# A minibinder against a bacterial short-chain dehydrogenase

The target, a bacterial NAD(P)-dependent dehydrogenase: MNIQGTTAFVTGANRGIGRALVEALLQRGASKVYAAARQLGSLDGVVALDPQRVVAVELDVTNADQVAAAAQQAGDVDLLINNAGKLDFGGVLEADLDSLAGQLDVNLYGLLRVTRAFQPALTQATGGVVNLLSVVSLAPMPGIGHYSASKAIAHSVTESMRADFTESGVSVFGVFPGPVDTDMAKDVPMDKTAPEDVARDILSGIEADQHDIFPDPFAEQVQAGWAADPKAVAAQFAGA

The starting 70-residue minibinder: MKKYSRKKRREAPEMLDEIYEKALEEAREDGGSDGDIEEIIEDYNDARLDFIMIDTYLTAQGYNSEEDDN

Predicted starting complex, target first:
Amino acid sequence: MNIQGTTAFVTGANRGIGRALVEALLQRGASKVYAAARQLGSLDGVVALDPQRVVAVELDVTNADQVAAAAQQAGDVDLLINNAGKLDFGGVLEADLDSLAGQLDVNLYGLLRVTRAFQPALTQATGGVVNLLSVVSLAPMPGIGHYSASKAIAHSVTESMRADFTESGVSVFGVFPGPVDTDMAKDVPMDKTAPEDVARDILSGIEADQHDIFPDPFAEQVQAGWAADPKAVAAQFAGA
Amino acid sequence: MKKYSRKKRREAPEMLDEIYEKALEEAREDGGSDGDIEEIIEDYNDARLDFIMIDTYLTAQGYNSEEDDN
Repeated sequence: MNIQGTTAFVTGANRGIGRALVEALLQRGASKVYAAARQLGSLDGVVALDPQRVVAVELDVTNADQVAAAAQQAGDVDLLINNAGKLDFGGVLEADLDSLAGQLDVNLYGLLRVTRAFQPALTQATGGVVNLLSVVSLAPMPGIGHYSASKAIAHSVTESMRADFTESGVSVFGVFPGPVDTDMAKDVPMDKTAPEDVARDILSGIEADQHDIFPDPFAEQVQAGWAADPKAVAAQFAGA
Repeated sequence: MKKYSRKKRREAPEMLDEIYEKALEEAREDGGSDGDIEEIIEDYNDARLDFIMIDTYLTAQGYNSEEDDN
């Protein structure tokens, strides 16, 4: 799928990978980018990247009325990027189930609400859907069991979307990032990938028609290990 | 992927906590909005996730560590 001349819609666009994706889309010649976030004011810096091409949208993906309004406003979208996510810590046997429910409401139901609302526009454009998953979609890690579960079910839904969109010709991409750098932790010595590099690799994968994108060196190692032996990856992630 | 000592991996959470507490203090002193505070919390949580991923993976690979080599 070619990025040049596209109209993209990015959820969670105010920070992290979402903000880096808006910048990378502009650099690759997207004609318009809808940058969506829960708080409109948090998008001021993103709009400033290119006020003529970037349109700020208030969107909480858990709010059905805001999702419907966004889809009505952005009826010209041909590339939907589901990047909004929620992260809480805890294992599946001790963490509060309201924590799981909250993560599912964003990471699964929010992704579905937005994709369903944009389905008419995407179908008419023969466009694309990009779902930001995680390497923990493939195998869970201790201390983030609910998060890992939410990303695992979002991965399963991504595969179902790909099957369901085949008849309309809409492309579906799953993205499996590893550790991504943040402004707060940039001076902490950890092997992380800059969000700009992650975003560039995501868009390169989309242009190469790679349906499963592993956009950083950590993720690429996980992909190779998983292709060779999924049970070995599961054992590694579990700490065995 | 570069290896580092098991001791340094254990100290990284304390470094993140100190950076986080400083960021919260500075935001309160500067009259930061609820949105500013929320963004600091989200950045901190993302950094903690990164640490969990890196530490879990390196431990499972049996990587060299200054403590393990000593």

The binder's second helix ran from the target's basic Arg15 and Arg38 across a largely hydrophobic surface formed by Leu87, Phe89, Met141, Ile144, Pro179 and Phe218. Both binder helices met the target loop that carries Met184, Pro189 and Met190.

Nothing here was measured; all structures and outcomes were predicted. Each variant was made from the best design so far, the incumbent, and compared with it.

## The Met184 loop, Arg15 and Phe89 of the target

The first variant changed tyrosine 20 to lysine, phenylalanine 51 to leucine and isoleucine 52 to valine. On the target, Tyr20 had touched Met184, Phe51 had met Met190, and Ile52 had lain against Phe89 and Ile144. Next to the incumbent, this variant was predicted to bind about equally well, and it was not kept. Lys20 only grazed Met184, Leu51 retained Met190, and Val52 exchanged Phe89 for Met141, suggesting some latitude in packing.

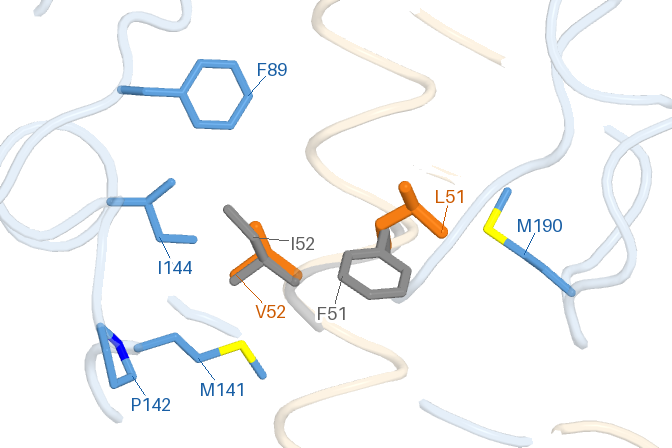
Isoleucine 52 to valine and phenylalanine 51 to leucine, with old side chains gray, new ones orange, and target residues including Phe89, Ile144 and Met190 blue. Only one of the repeated predictions is pictured each time, with dashes for its possible hydrogen bonds; the text goes by what most predictions agree on, which may be fewer bonds.

Changing aspartate 43 to histidine replaced a residue that paired with target Arg15 and touched Met184. The substitution probably impaired binding, by the prediction, and was dropped. His43 scarcely reached Arg15, and the binder's Tyr44 lost Met184, so an acid may have helped seat this stretch.

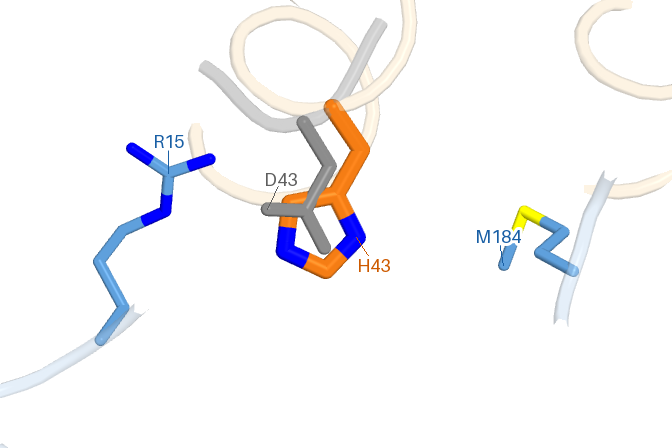
Aspartate 43 to histidine, with target Arg15 and Met184.

Next came methionine 1 to glutamate, aspartate 46 to glutamine and phenylalanine 51 to isoleucine. Met1 had brushed target Asp191 and Gln221, Asp46 had formed a salt bridge with target Arg15, and Phe51 had rested on Met190. Versus the incumbent, this was computed to be about as good a binder, so the starting design stayed. Ile51 kept Met190, while Gln46 settled against target Thr182, perhaps offsetting the lost bridge.

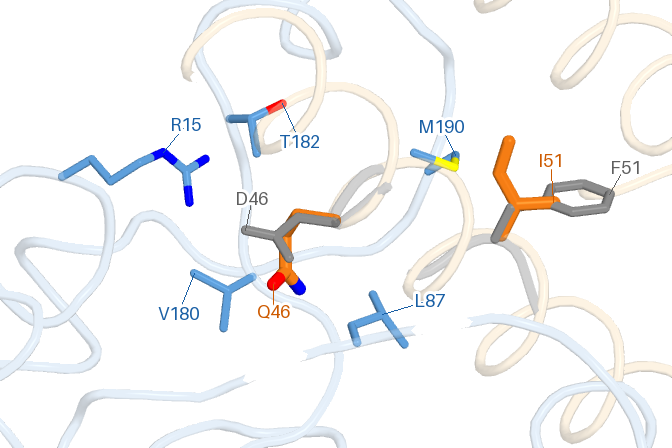
Aspartate 46 to glutamine and phenylalanine 51 to isoleucine, with target Arg15, Thr182 and Met190.

Another variant combined asparagine 45 to isoleucine, arginine 48 to phenylalanine and methionine 53 to phenylalanine. Asn45 and Arg48 had contacted target Phe89, and Met53 had sat among Val135, Met141, Gly178 and Pro179. Predicted binding with these substitutions worsened greatly, and they were discarded. The binder could not be placed reliably, leaving no contacts to explain the loss.

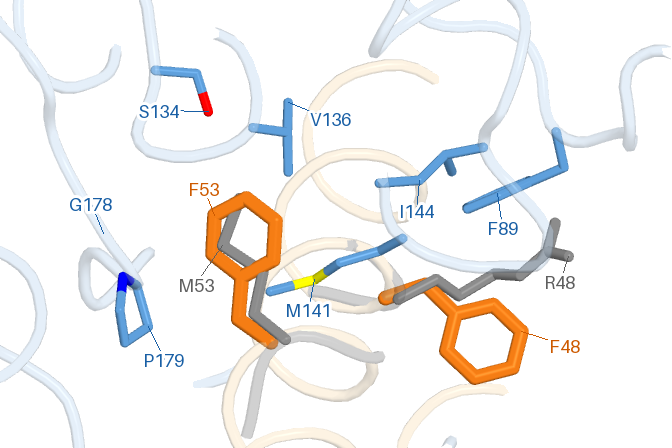
Methionine 53 and arginine 48 each to phenylalanine, with target Phe89, Met141 and Pro179.

## The two ends of the binder's second helix

Tyrosine 57 to methionine replaced a ring that lay on target Phe218 and hydrogen-bonded to Gln221. Probably, this left the binder holding the target more tightly, as modelled, and the variant became the incumbent. Met57 kept Phe218 without the hydrogen bond, and the binder's Met53 now reached Phe218 too. A flexible, nonpolar chain may have let the helix settle more snugly.

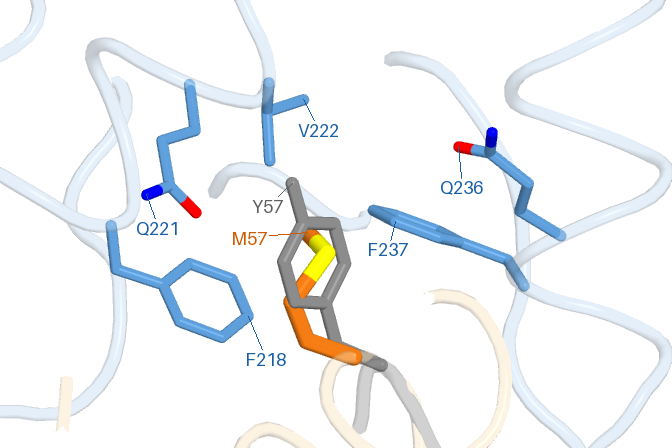
Tyrosine 57 to methionine, with target Phe218, Gln221 and Phe237.

Glutamate 39 to aspartate shortened a binder side chain that hydrogen-bonded to target Asn14. Next to the incumbent, the variant was predicted to bind worse and was set aside. Asp39 only skimmed the target's Asn14, Arg15 and Ser42. With the charge unchanged, lost reach was the likely cause.

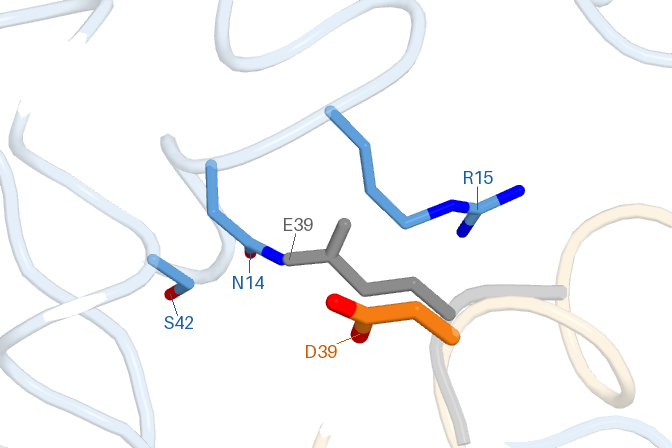
Glutamate 39 to aspartate, with target Asn14, Arg15 and Ser42.

## Along the target loop from Pro179 to Lys192

Tyrosine 20 to lysine was then tried alone, removing the ring from target Met184. It probably made no difference to computed binding, and Tyr20 stayed. Lys20 hardly met Met184, while the binder's Leu16 shifted to Val188 and its Lys8 found Pro189, possibly in compensation.

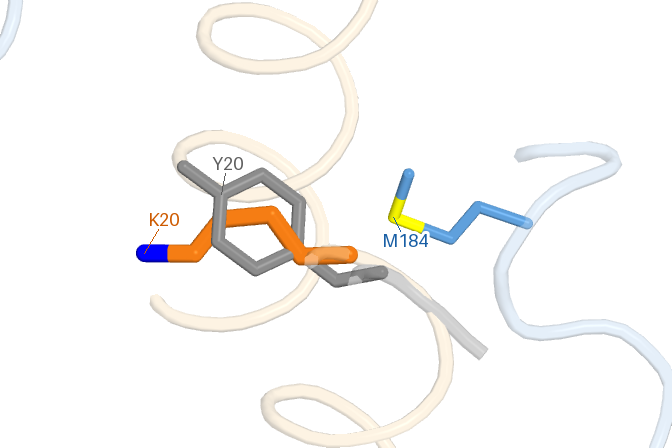
Tyrosine 20 to lysine, with target Met184.

Glycine 32 to alanine, aspartate 43 to glutamate and leucine 58 to glutamine came together. Only Asp43 had steadily contacted the target, at Arg15 and Met184. Versus the incumbent, this variant was expected to be the stronger binder, and all three substitutions were carried forward. Glu43 gave up the salt bridge, lay against Thr182 and Met184, and hydrogen-bonded to the backbone of Asp183 and Met184, despite Asp183's like charge. Ala32 and Gln58 made no lasting contact, but the gain could not be assigned to any one change.

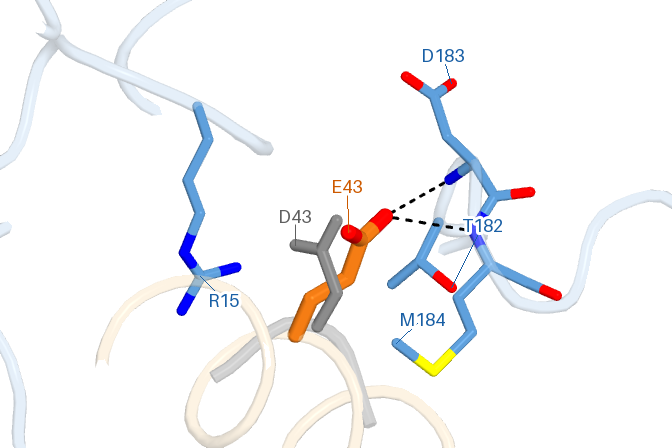
Aspartate 43 to glutamate, with target Arg15, Thr182, Asp183 and Met184.

The next variant carried proline 13 to phenylalanine, aspartate 50 to serine, phenylalanine 51 to leucine and glutamine 61 to methionine. Asp50 had engaged target Pro179, Val180 and Lys192, and Phe51 had covered Val188 and Met190; Gln61 had brushed Gln221, and Pro13 had no steady partner. Predicted binding with this set improved, making it the incumbent. Ser50 preserved a hydrogen bond to the Val180 backbone, Leu51 kept the same partners, and Phe13 and Met61 only grazed the target. Burying less charge at position 50, or removing a proline from a helix, might have helped.

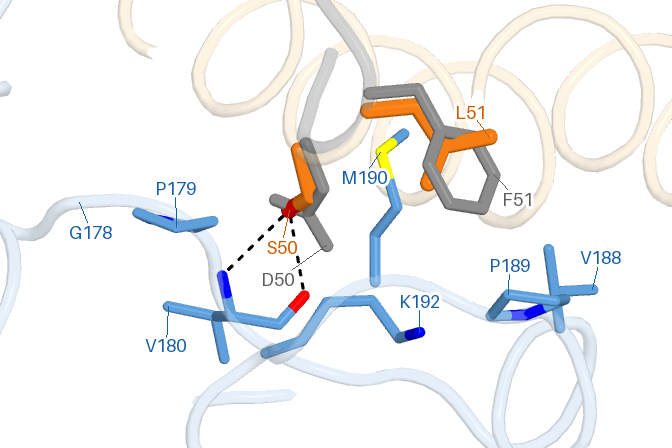
Aspartate 50 to serine and phenylalanine 51 to leucine, with target Pro179, Val180, Val188 and Met190.

## The hydrophobic middle of the site

Tyrosine 4 to leucine was combined with arginine 48 to methionine, leucine 51 to tyrosine and methionine 53 to isoleucine. Tyr4 had touched target Met190 and hydrogen-bonded to Asp191, Arg48 had lain on Phe89, Leu51 on Val188 and Met190, and Met53 in the pocket around Met141. Probably, these left the binder less tightly bound in the prediction, and they were rejected. Leu4 lost the hydrogen bonds, Tyr51 lost Val188, and the branched Ile53 lost Val135 and Gly178, while Met48 kept Phe89. Any of those losses could have contributed.

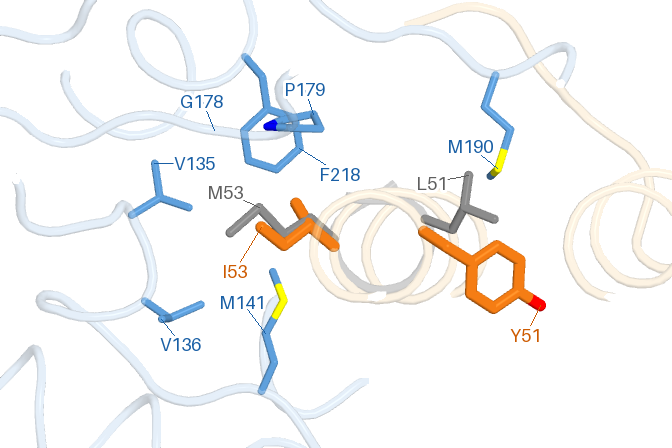
Methionine 53 to isoleucine and leucine 51 to tyrosine, with target Val135, Met141, Pro179 and Met190.

Then came leucine 49 to lysine, serine 50 to leucine, isoleucine 54 to histidine and methionine 61 to threonine. Leu49 had nestled among target Leu87, Ile144 and Tyr147, Ser50 had bonded to Val180, Ile54 had touched Pro179 and Met190, and Met61 had skimmed Gln221. Next to the incumbent, the variant was predicted to bind far worse and was dropped. Lys49 and His54 made hydrogen bonds to Tyr147 and the Asp191 backbone but lost Ile144 and Pro179, respectively. Leu50 forfeited the Val180 bond, and the binder's Tyr4 lost its bonds to Asp191. Putting charged or polar groups on a hydrophobic surface was plausibly part of the cost.

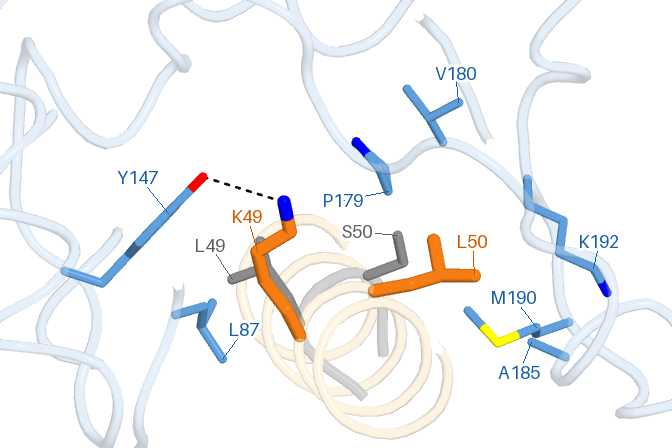
Serine 50 to leucine and leucine 49 to lysine, with target Leu87, Tyr147, Pro179 and Val180.

## Around target Met184

Glutamate 43 to aspartate restored the starting residue where Glu43 had bonded to the target backbone at Asp183 and Met184. This probably made no difference to modelled binding, and Glu43 remained. Asp43 recovered the salt bridge with target Arg15 and still touched Met184. Either acid apparently served, which cautioned against crediting glutamate with the earlier gain.

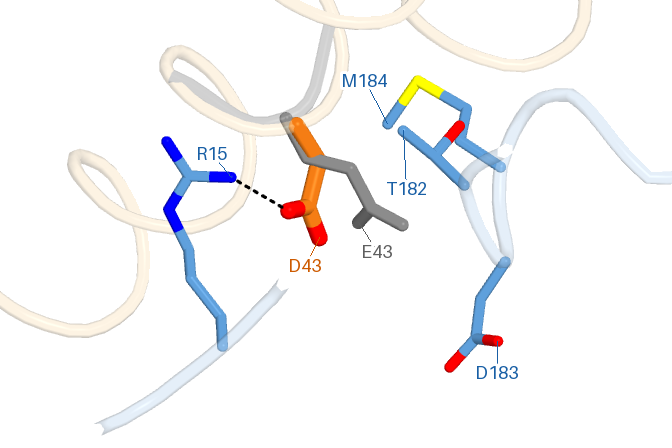
Glutamate 43 to aspartate, with target Arg15, Thr182, Asp183 and Met184.

Leucine 16 to isoleucine altered another contact with target Met184. Versus the incumbent, the variant was predicted to be an equally good binder and was not adopted. Ile16 leaned on Ala185 instead, seemingly an even trade of nonpolar contacts.

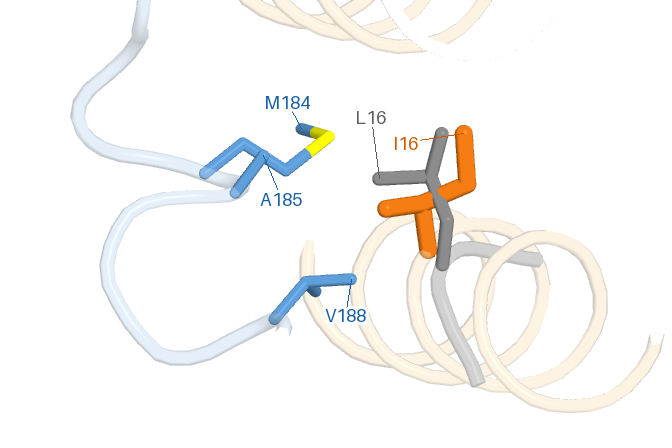
Leucine 16 to isoleucine, with target Met184, Ala185 and Val188.

## Along the binder's second helix

Methionine 53 to glutamate put an acid where Met53 had contacted target Val135, Met141, Gly178, Pro179 and Phe218. Computed binding with this substitution held, and the incumbent stayed. Glu53 lost Val135 and Phe218 but kept the rest. The contacts did not explain why so nonpolar a pocket tolerated it.

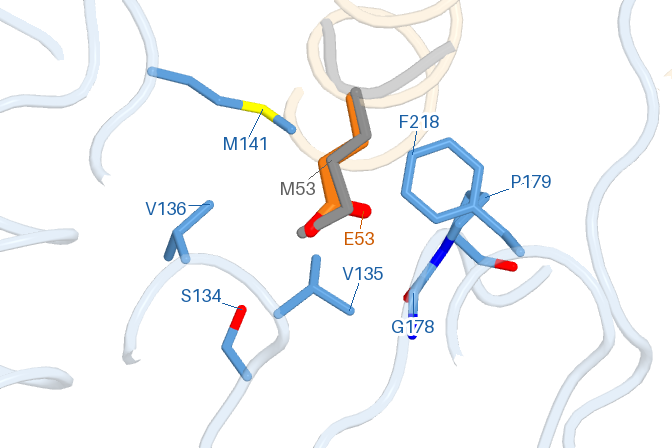
Methionine 53 to glutamate, with target Val135, Met141, Pro179 and Phe218.

Aspartate 36 to histidine changed a residue in glancing contact with target Gln39. Probably, it left the binder just as tightly bound, as predicted, and it was not kept. His36 had no steady partner, consistent with a peripheral position.

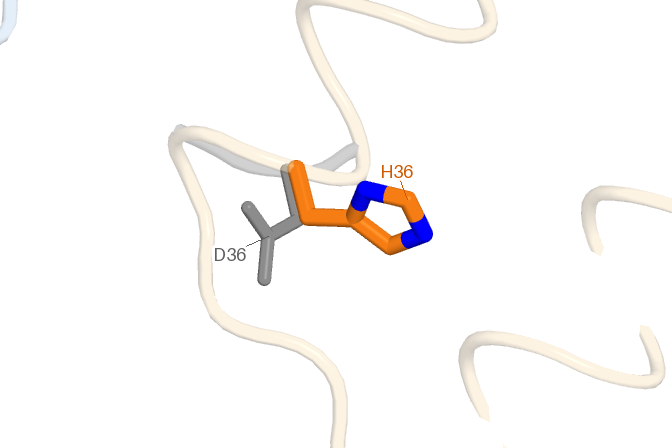
Aspartate 36 to histidine, with no target residue near enough to draw.

Serine 50 to aspartate, leucine 51 to phenylalanine, methionine 57 to tyrosine and glutamine 58 to leucine all restored starting residues. Ser50 had engaged target Pro179, Val180 and Lys192, Leu51 had touched Val188 and Met190, and Met57 had spanned Phe218 and Phe237; Gln58 had no regular contact. Next to the incumbent, the variant was expected to bind worse and was discarded. Asp50 lost Lys192, Phe51 added Ala185, and Tyr57 traded Phe237 for the Gln221 hydrogen bond. This fitted the earlier preference for Met57, though the other reversions may have contributed.

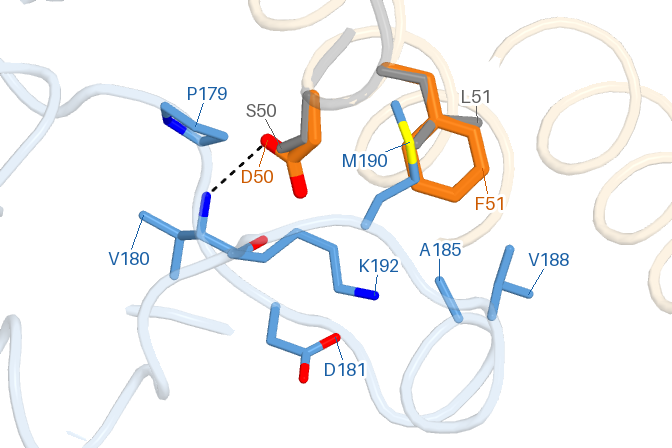
Serine 50 to aspartate and leucine 51 to phenylalanine, with target Pro179, Val180, Met190 and Lys192.

## The whole interface

The best design overall: MKKYSRKKRREAFEMLDEIYEKALEEAREDGASDGDIEEIIEEYNDARLSLIMIDTMQTAMGYNSEEDDN

It carried Phe13, Ala32, Glu43, Ser50, Leu51, Met57, Gln58 and Met61, and was predicted to bind far better than the start.

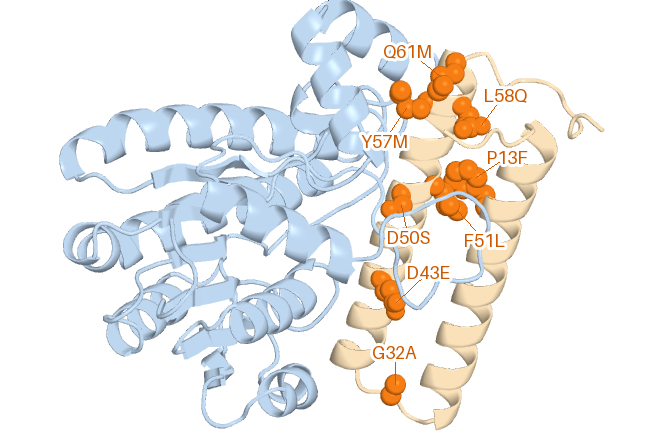
The final complex, with the target pale blue, the binder pale orange and side chains that differ from the start as orange spheres.

The predictions favored a helix with a nonpolar face: Leu49 against target Leu87, Ile144 and Tyr147, hydrophobic residues at 51 and 54 against Met190, and methionine rather than tyrosine at 57 against Phe218. Only that last gain was isolated. Binder position 50 suited a small hydrogen-bonding residue facing the Val180 backbone. Near the target's basic edge, they favored glutamate's length at binder position 39 and either acid at 43.

Binder positions 16, 20, 36, 46 and 52 tolerated the changes tried, and 53 accepted glutamate, although both variants with phenylalanine or isoleucine there fared poorly. The predictions argued against histidine at 43 and aspartate at 39. Less certainly, since the substitutions came in groups, they argued against losing Tyr4's hydrogen bonds to target Asp191, placing polar residues at 49 and 54, or putting a bulky nonpolar one at 50.